# Designing a minibinder against a winged helix-turn-helix protein

The target is a winged helix-turn-helix domain-containing protein from Metallosphaera.

Target sequence: MSSLSRKRTTYDIIRDMLELSQHGIRKTNLMLSCRLSFDLLKKYLSILETHGLVKEEGRLIVITPKGSAVLQMLTRLDSLDREAKYLDKRLRELIPSTMDSHLKVSRTS

Starting binder sequence: MELVVEPGLLERLRRALRGLSPREAVRISGEYAGLVEEEAEEDAAALRERARRGEREEAERELARLERFRREFRRLHRRLRRRLVRAYEEERRR

This is the structural model for those sequences.
């Protein structure tokens, strides 16, 4: 669920906007679905249009071929980030922080 | 022509406001209503042009539908905004 939470990154917002733009979307629906303030909606749309990731076709915001390529990269990046976080969590379970303290003392590099 | 009128827009707004502070909800609700009004006026302008071009009966019917939507949305949004503002004011007094 997209939200206005403080944990959303710029990449998260752009990925969501590009996904929603794949079949065309009105700005009113984009604002609600991405949970953006009006100023942020205008800011992100300006960025996406200026860099050729979306275009206006009538009243719809529509993704471009360049935008689709960027969306694929953002989706892959998100998948890699989630995988890295999972492995970090598993390592913390297998190498407790107390052991990490002893290892840091012994290595001092 | 696809008009901005969509059943359930206010309910979608309420859902999107869940989890926000009262202050943020008041602000976002007002900003969303402004965008809806802007898009509705663009639709209305397009319909008036169609009426001038000879599609008068259909365009005027759609204009009436659009104007009914605008009145109902404004009415329901005003009620929502009053409730959100009261919640914000009560929170501040505690």
């Amino acid at each position: 669920m997209s939200s206005l939470s403080r944990k959303r990154t710029t990449y998260d917002i752009i990925r969501d906007m590009l996904e929603l733009s794949q079949h065309g979307i009105r700005k009113t629906n984009l604002m609600l679905s991405c949970r953006l303030s009006f100023d942020l909606l205008k800011k992100y749309l300006s960025i996406l249009e200026t860099h050729g990731l979306v275009k206006e076709e009538g009243r719809l915001i529509v993704i471009t071929p360049k935008g689709s390529a960027v969306l694929q990269m953002l989706t892959r990046l998100d998948s890699l980030d989630r995988e890295a976080k999972y492995l970090d969590k598993r390592l913390r379970e297998l190498i407790p922080s107390t052991m990490d303290s002893h290892l840091k003392v012994s290595r001092t590099s | 022509m696809e008009l901005v009128v969509e059943p359930g827009l206010l309910e979608r707004l309420r859902r999107a406001l869940r989890g926000l502070s009262p202050r943020e909800a008041v602000r976002i609700s007002g900003e969303y209503a402004g965008l809806v009004e802007e898009e509705a006026e663009e639709d209305a302008a397009a319909l008036r042009e169609r009426a001038r071009r000879g599609e008068r009966e259909e365009a005027e019917r759609e204009l009436a539908r659009l104007e009914r939507f605008r009145r109902e949305f404004r009415r329901l949004h005003r009620r929502l905004r009053r409730r959100l503002v009261r919640a914000y004011e009560e929170e501040r007094r505690r």

Every structure here is a prediction, and every effect on binding is judged from computed interface scores rather than measured.

## The surface around target L32

The first variant, V4D with Y32V, is inferior to the starting design by the score. Binder V4 originally rests against target R26, while Y32, on helix 2, covers target T28, M31 and L32. The variant has no reliable docking arrangement, perhaps because valine cannot cover as much surface as a ring, although the new aspartate may also contribute.

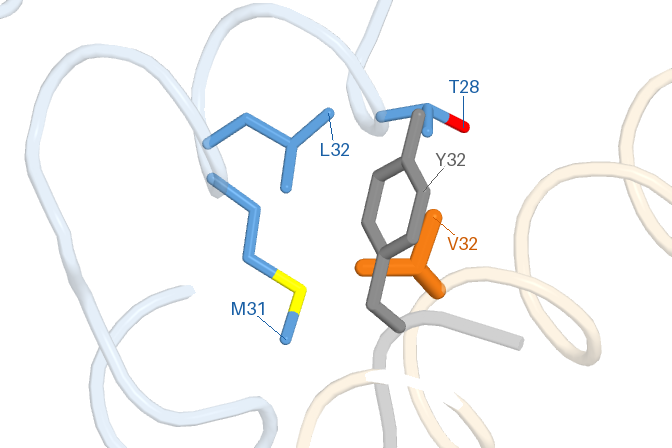
Y32V is shown beside target T28, M31 and L32, with the old side chain gray, the new one orange and target residues blue. Here and below, any dashes link polar atoms that lie close in one sampled model; only those that persist from model to model count as bonds in the text.

A16K with Y32F is predicted to improve binding, and becomes the best design so far. Binder A16 offered only a backbone hydrogen bond to target R35. Lysine lies against target L32 and hydrogen-bonds to the backbone of target M31, C34 and L36. Binder F32 keeps the tyrosine's contacts, suggesting that the hydroxyl is dispensable.

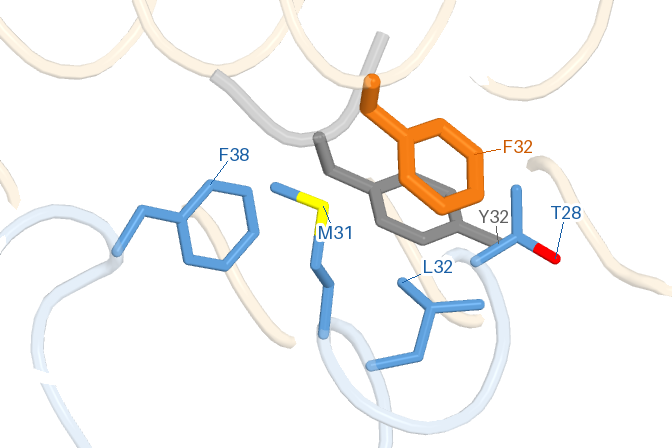
Y32F is shown with target T28, M31, L32 and F38.

With K16F, E38R and F69L, the modelled interaction gets weaker. Binder F16 trades the lysine's hydrogen bonds for packing against target L32 and R35. Binder R38 newly reaches target F38 and binder L9 meets target T28, while position 69 stays out of contact. These changes do not reveal which mutation is responsible.

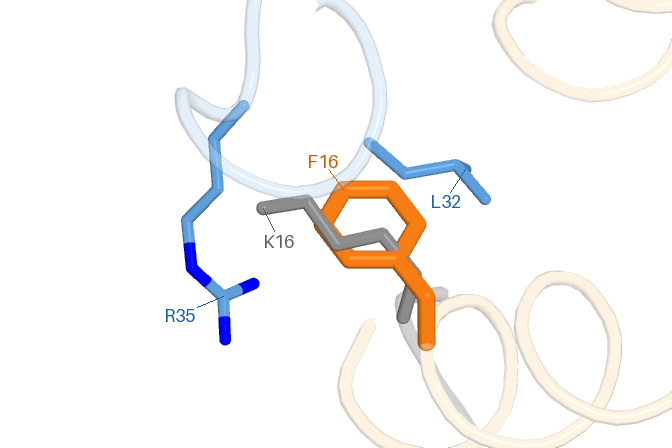
K16F is shown near target L32 and R35, with the old binder superimposed on the new pose.

## The margins of the interface

R53A with R65E leaves the score essentially unchanged, so neither is kept. These positions, on binder helices 2 and 3, have no lasting contact with the target before or after mutation.

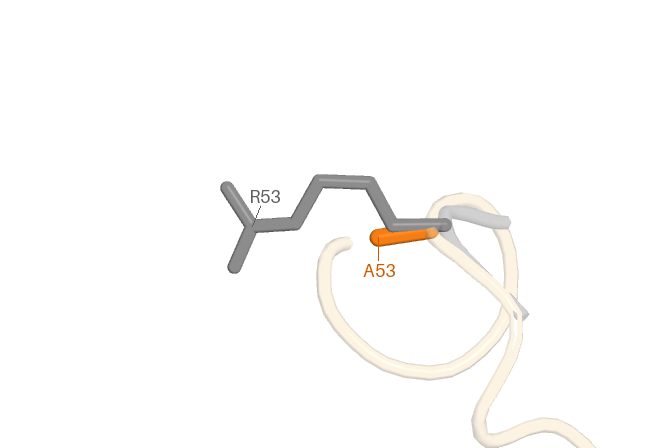
R53A is shown with the old binder superimposed on the new pose and no target residue near enough to draw.

The combination M1F, L13Y and A46G is predicted to impair binding. Binder L13 sat against target L32, which tyrosine only grazes, and binder R12 loses that contact too. F1 loses a marginal contact with target R59, while G46 keeps one. Binder E42 gains a backbone hydrogen bond to target R59, but binder K16 approaches the similarly charged target R35. Poorer coverage of target L32 is one plausible cause.

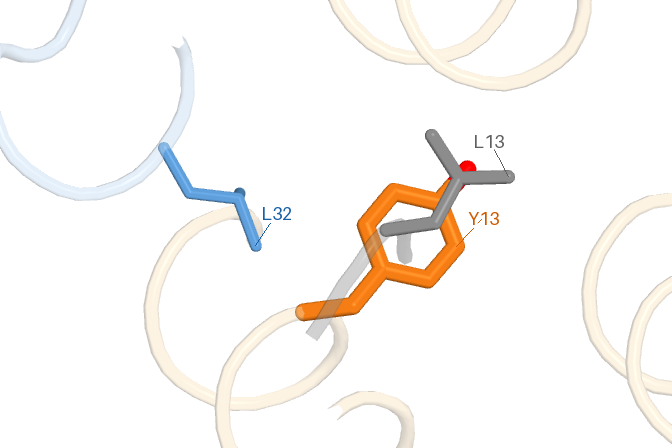
L13Y is shown next to target L32.

L3D with V4D is inferior by the score. These binder loop residues lay beside target R26, L3 only loosely, and the variant cannot be placed with confidence. Acids might seem natural partners for arginine, but aspartate is costly to strip of water and may be a poor substitute for nonpolar contact.

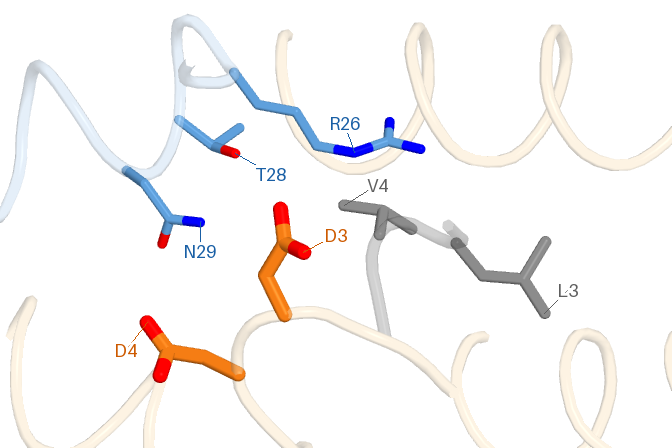
V4D and L3D are shown near target R26, T28 and N29, with the variant superimposed on the earlier pose.

Predicted binding diminishes with L3A and V36W. Binder position 3 still just brushes target R26, and W36 makes fuller contact with target T28 than valine did. However, binder E39 loses its salt bridge to target R26, and binder R12 loses its packing against target L32. The bulky ring may gain its contact at the expense of others.

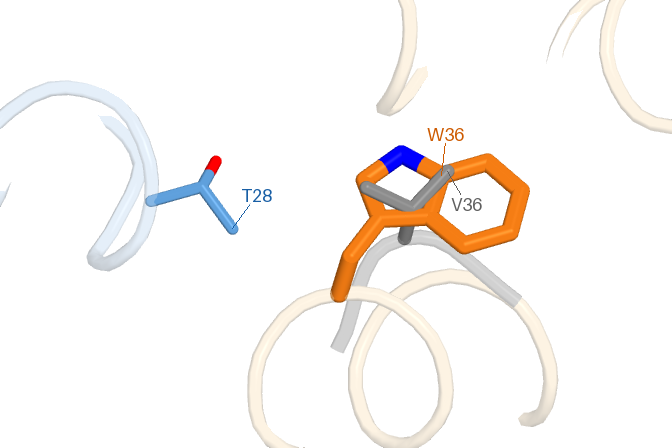
V36W is shown against target T28.

## Binder positions 16 and 32

K16L with F32N makes the modelled interaction much weaker, and no dependable pose emerges. Leucine cannot supply the side-chain hydrogen bonds of binder K16. Small, polar asparagine is also a poor chemical match for target M31 and L32, which the ring covered.

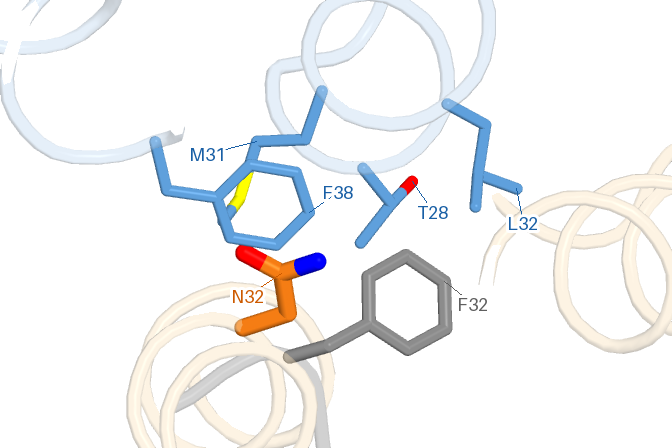
F32N is shown near target T28, M31, L32 and F38, with the variant superimposed on the earlier pose.

R12Q with F32L is far inferior by the score. Binder R12 had hydrogen-bonded to target N29 and lain against target L32, but the variant's placement is too uncertain to assign contacts. Leucine preserves the hydrophobicity of binder F32, so ring size or shape may matter, though R12Q clouds that inference.

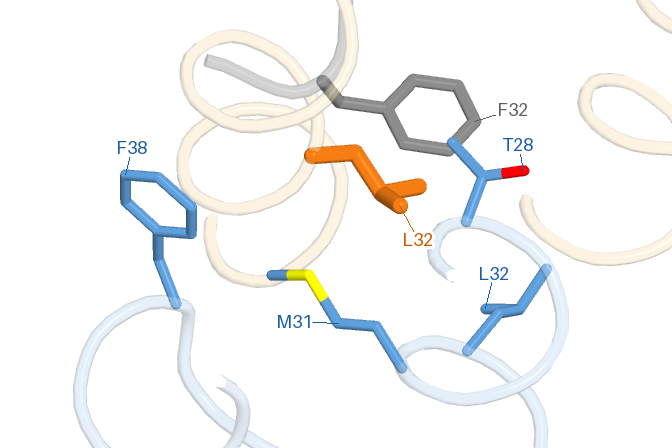
F32L is shown with target T28, M31, L32 and F38.

K16F with R65E is predicted to boost binding greatly, and both mutations are carried forward. In place of the lysine's hydrogen bonds, binder F16 packs against target L32, R35 and L36 and makes a backbone hydrogen bond to R35. A ring can lie along both leucine and the hydrocarbon stem of arginine. Binder E65 stays out of contact, making F16 the likelier contributor. Yet K16F also appeared in a lower-scoring variant with E38R and F69L, so the accompanying mutations evidently matter.

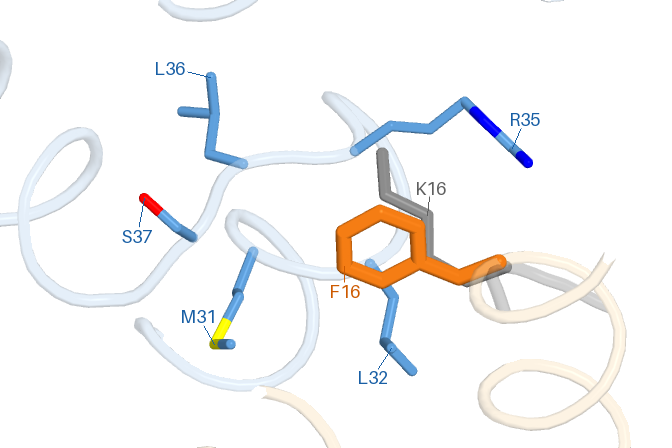
K16F is shown with target M31, L32, R35, L36 and S37, with the old binder superimposed on the new pose.

F16Y with F32I is predicted to impair binding severely. Both binder phenylalanines contacted target L32, and their replacement leaves no trustworthy model of the complex. The added hydroxyl could be awkward to bury, or branched isoleucine may fail to replace a flat ring.

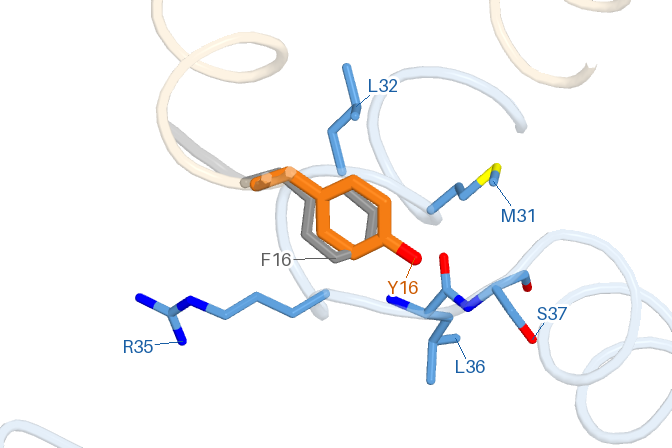
F16Y is shown with target M31, L32, R35, L36 and S37.

The variant carrying R15E, F16W and E38R is superior by the score and becomes the best design so far. Binder W16 keeps the packing against target L32, R35 and L36 and extends it to M31. The backbone hydrogen bond to target R35 disappears, as does one from binder E39 to the backbone of target T28. Binder position 15 still only skims target R35, and R38 has no persistent partner. Broader ring coverage is a reasonable explanation, though E15 may also complement the nearby positive charge.

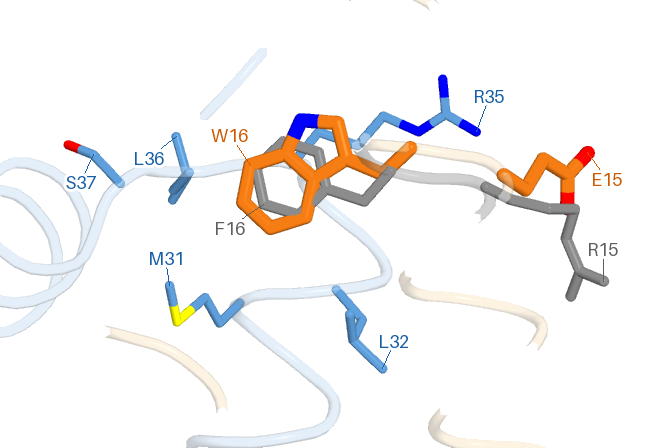
F16W and R15E are shown with target M31, L32, R35, L36 and S37.

The modelled interaction weakens sharply with E31D and F32L. Binder D31 still touches target F38 but loses the hydrogen bond that the longer glutamate made to its backbone. Leucine at binder position 32 retains target M31 and L32 but loses T28. Both replacements appear to lack reach.

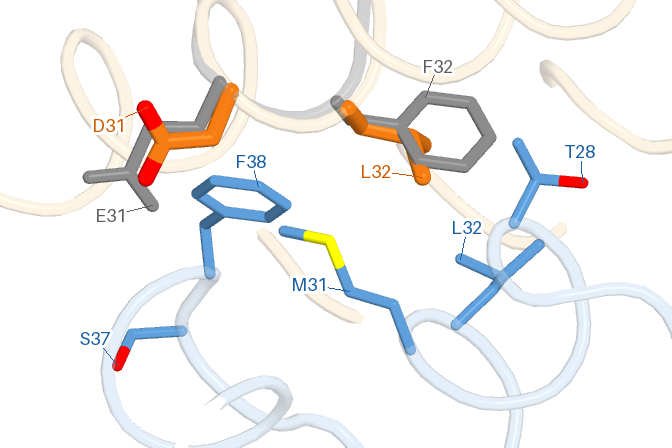
F32L and E31D are shown with target T28, M31, L32, S37 and F38.

W16E with E42W is predicted to diminish binding greatly. The pose shifts, and binder E16 leaves the tryptophan's patch for target S37 and F38. It hydrogen-bonds to the backbone of target F38 and D39, but sits near the negative charge of D39. Binder W42 lies against target G58 and R59, giving up the salt bridge to R59. Binder E6 and R12 lose their hydrogen bonds, and new contacts from binder E2, E6 and L9 apparently do not compensate.

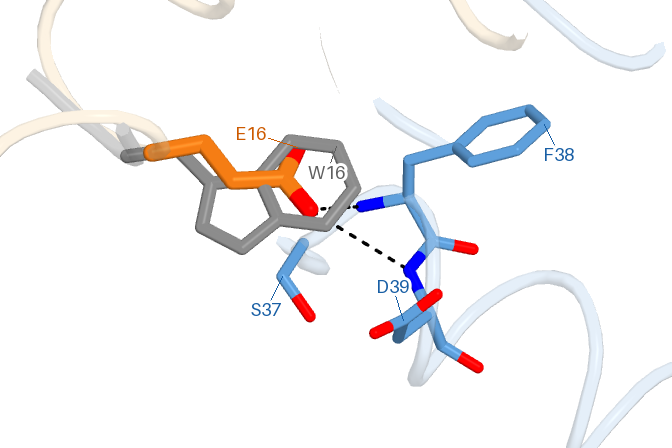
W16E is shown near target S37, F38 and D39, with the old binder superimposed on the new pose.

## The N-terminal loop and helix 1

E6Y with R12P has little effect on predicted binding and is not retained. Binder position 6 loses its hydrogen bond to target N29. Proline drops the bonds from binder R12 to target N29 and S33 but still contacts target L32. These hydrogen bonds therefore seem to contribute little.

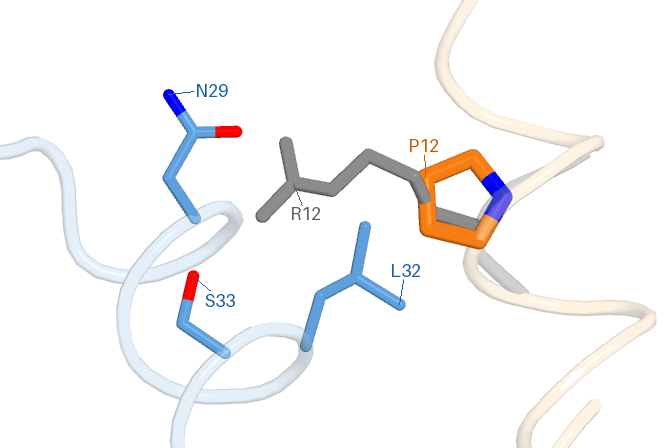
R12P is shown with target N29, L32 and S33.

The score is also about level for E6Q with E15D, so the best design so far stands. Binder Q6 loses the bond to target N29, D15 remains at the fringe of target R35, and binder L9 gains contact with target L32. Again, the bond from position 6 looks optional.

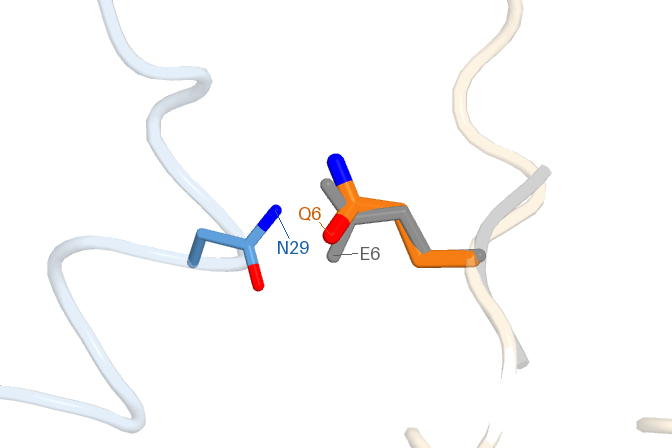
E6Q is shown near target N29.

V4W with E31L is far inferior by the score, and its docking is uncertain. Tryptophan may crowd the site where binder V4 met target R26. Leucine, meanwhile, cannot reproduce the side-chain hydrogen bond from binder E31 to the backbone of target F38. Either change could account for the loss.

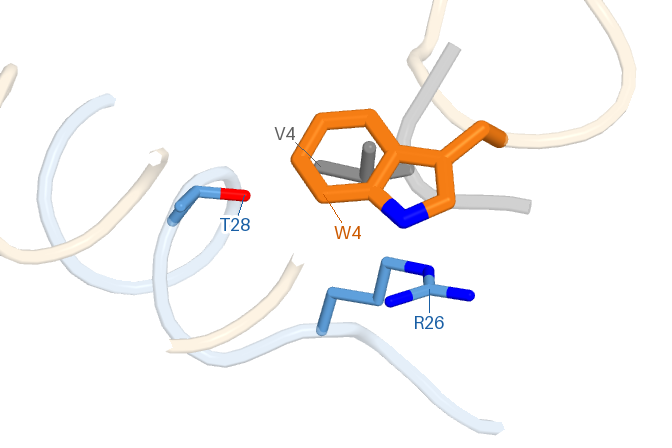
V4W is shown with target R26 and T28.

L3K with V4N leaves the modelled interaction about as strong as before, and is not adopted. Binder K3 loses the backbone hydrogen bond to target R26, and N4 only brushes target R26 and T28. Binder E6 releases target N29, while binder E39 regains its bond to the backbone of target T28. Position 4 thus tolerates a small neutral polar residue, suggesting that hydrophobicity is not essential there.

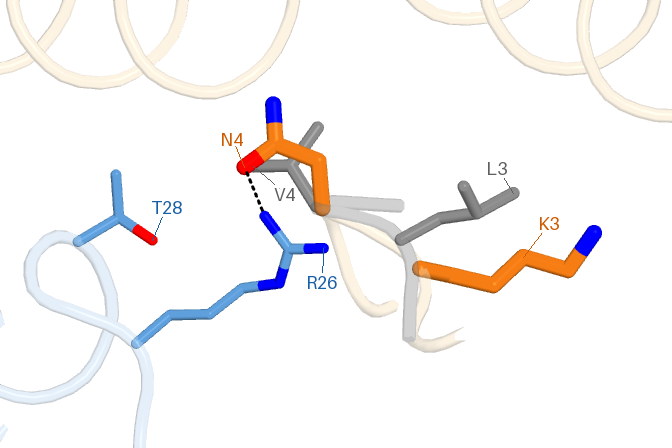
V4N and L3K are shown with target R26 and T28.

Together, E2K, R12Q and W16R are predicted to impair binding heavily. Binder K2 keeps the backbone bond to target R26, but Q12 makes only glancing contact with target N29 and L32. Binder R16 retains target L32 and R35 and gains a backbone bond to R35, yet loses M31 and L36 and brings two positive charges together. Binder L13 also loses target L32, and binder E39 loses hydrogen bonds to target K27 and T28. Since position 12 tolerated proline, W16R is the leading suspect.

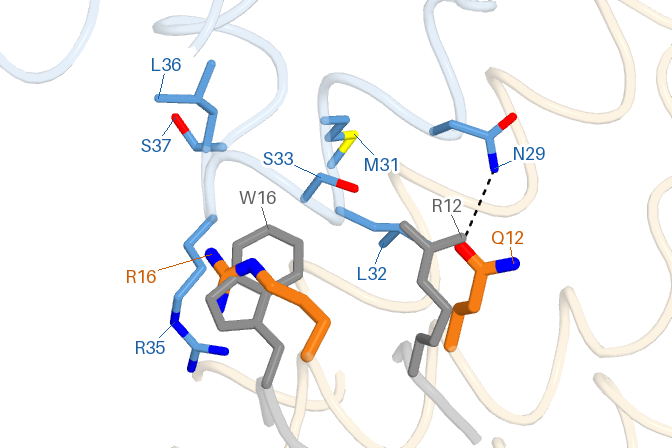
W16R and R12Q are shown with target N29, M31, L32, S33, R35, L36 and S37.

## The resulting complex

The best design overall comes from the R15E, F16W and E38R variant. Relative to the start, it carries R15E, A16W, Y32F, E38R and R65E. It is far superior by the score, and its interface is predicted with confidence.

Final binder sequence: MELVVEPGLLERLREWLRGLSPREAVRISGEFAGLVEREAEEDAAALRERARRGEREEAERELAELERFRREFRRLHRRLRRRLVRAYEEERRR

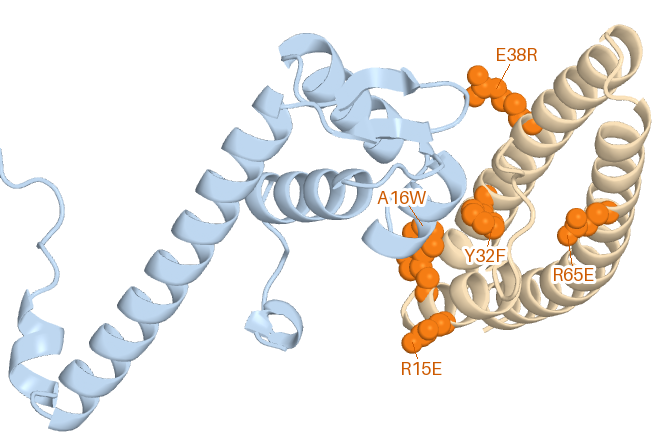
The final complex is shown with the target pale blue, the binder pale orange and side chains that differ from the start as orange spheres.

## What this target asks of a binder

The predictions favor aromatic coverage of target T28, M31, L32, R35 and L36. The highest-scoring arrangement has tryptophan at binder position 16 and phenylalanine at 32, supported by binder L13, L35 and V36. Every variant with a nonaromatic residue at 32 scores lower, as do those exchanging W16 for a charged residue, although all carry other mutations too.

Around this core, the models favor keeping acidic partners: binder E31 for the backbone of target F38, binder E39 and D43 for target R26, and binder E42 for target R59. E39 also hydrogen-bonds to target K27 and T28. Positions 39 and 43 were never mutated, so their value is inferred from contacts alone.

Binder positions 3, 6, 12 and 15 appear more forgiving. With the same caution about combined mutations, the predictions favor a small neutral side chain at position 4, and argue against bulky rings at 13 or 36 and against shortening E31 or removing its carboxylate.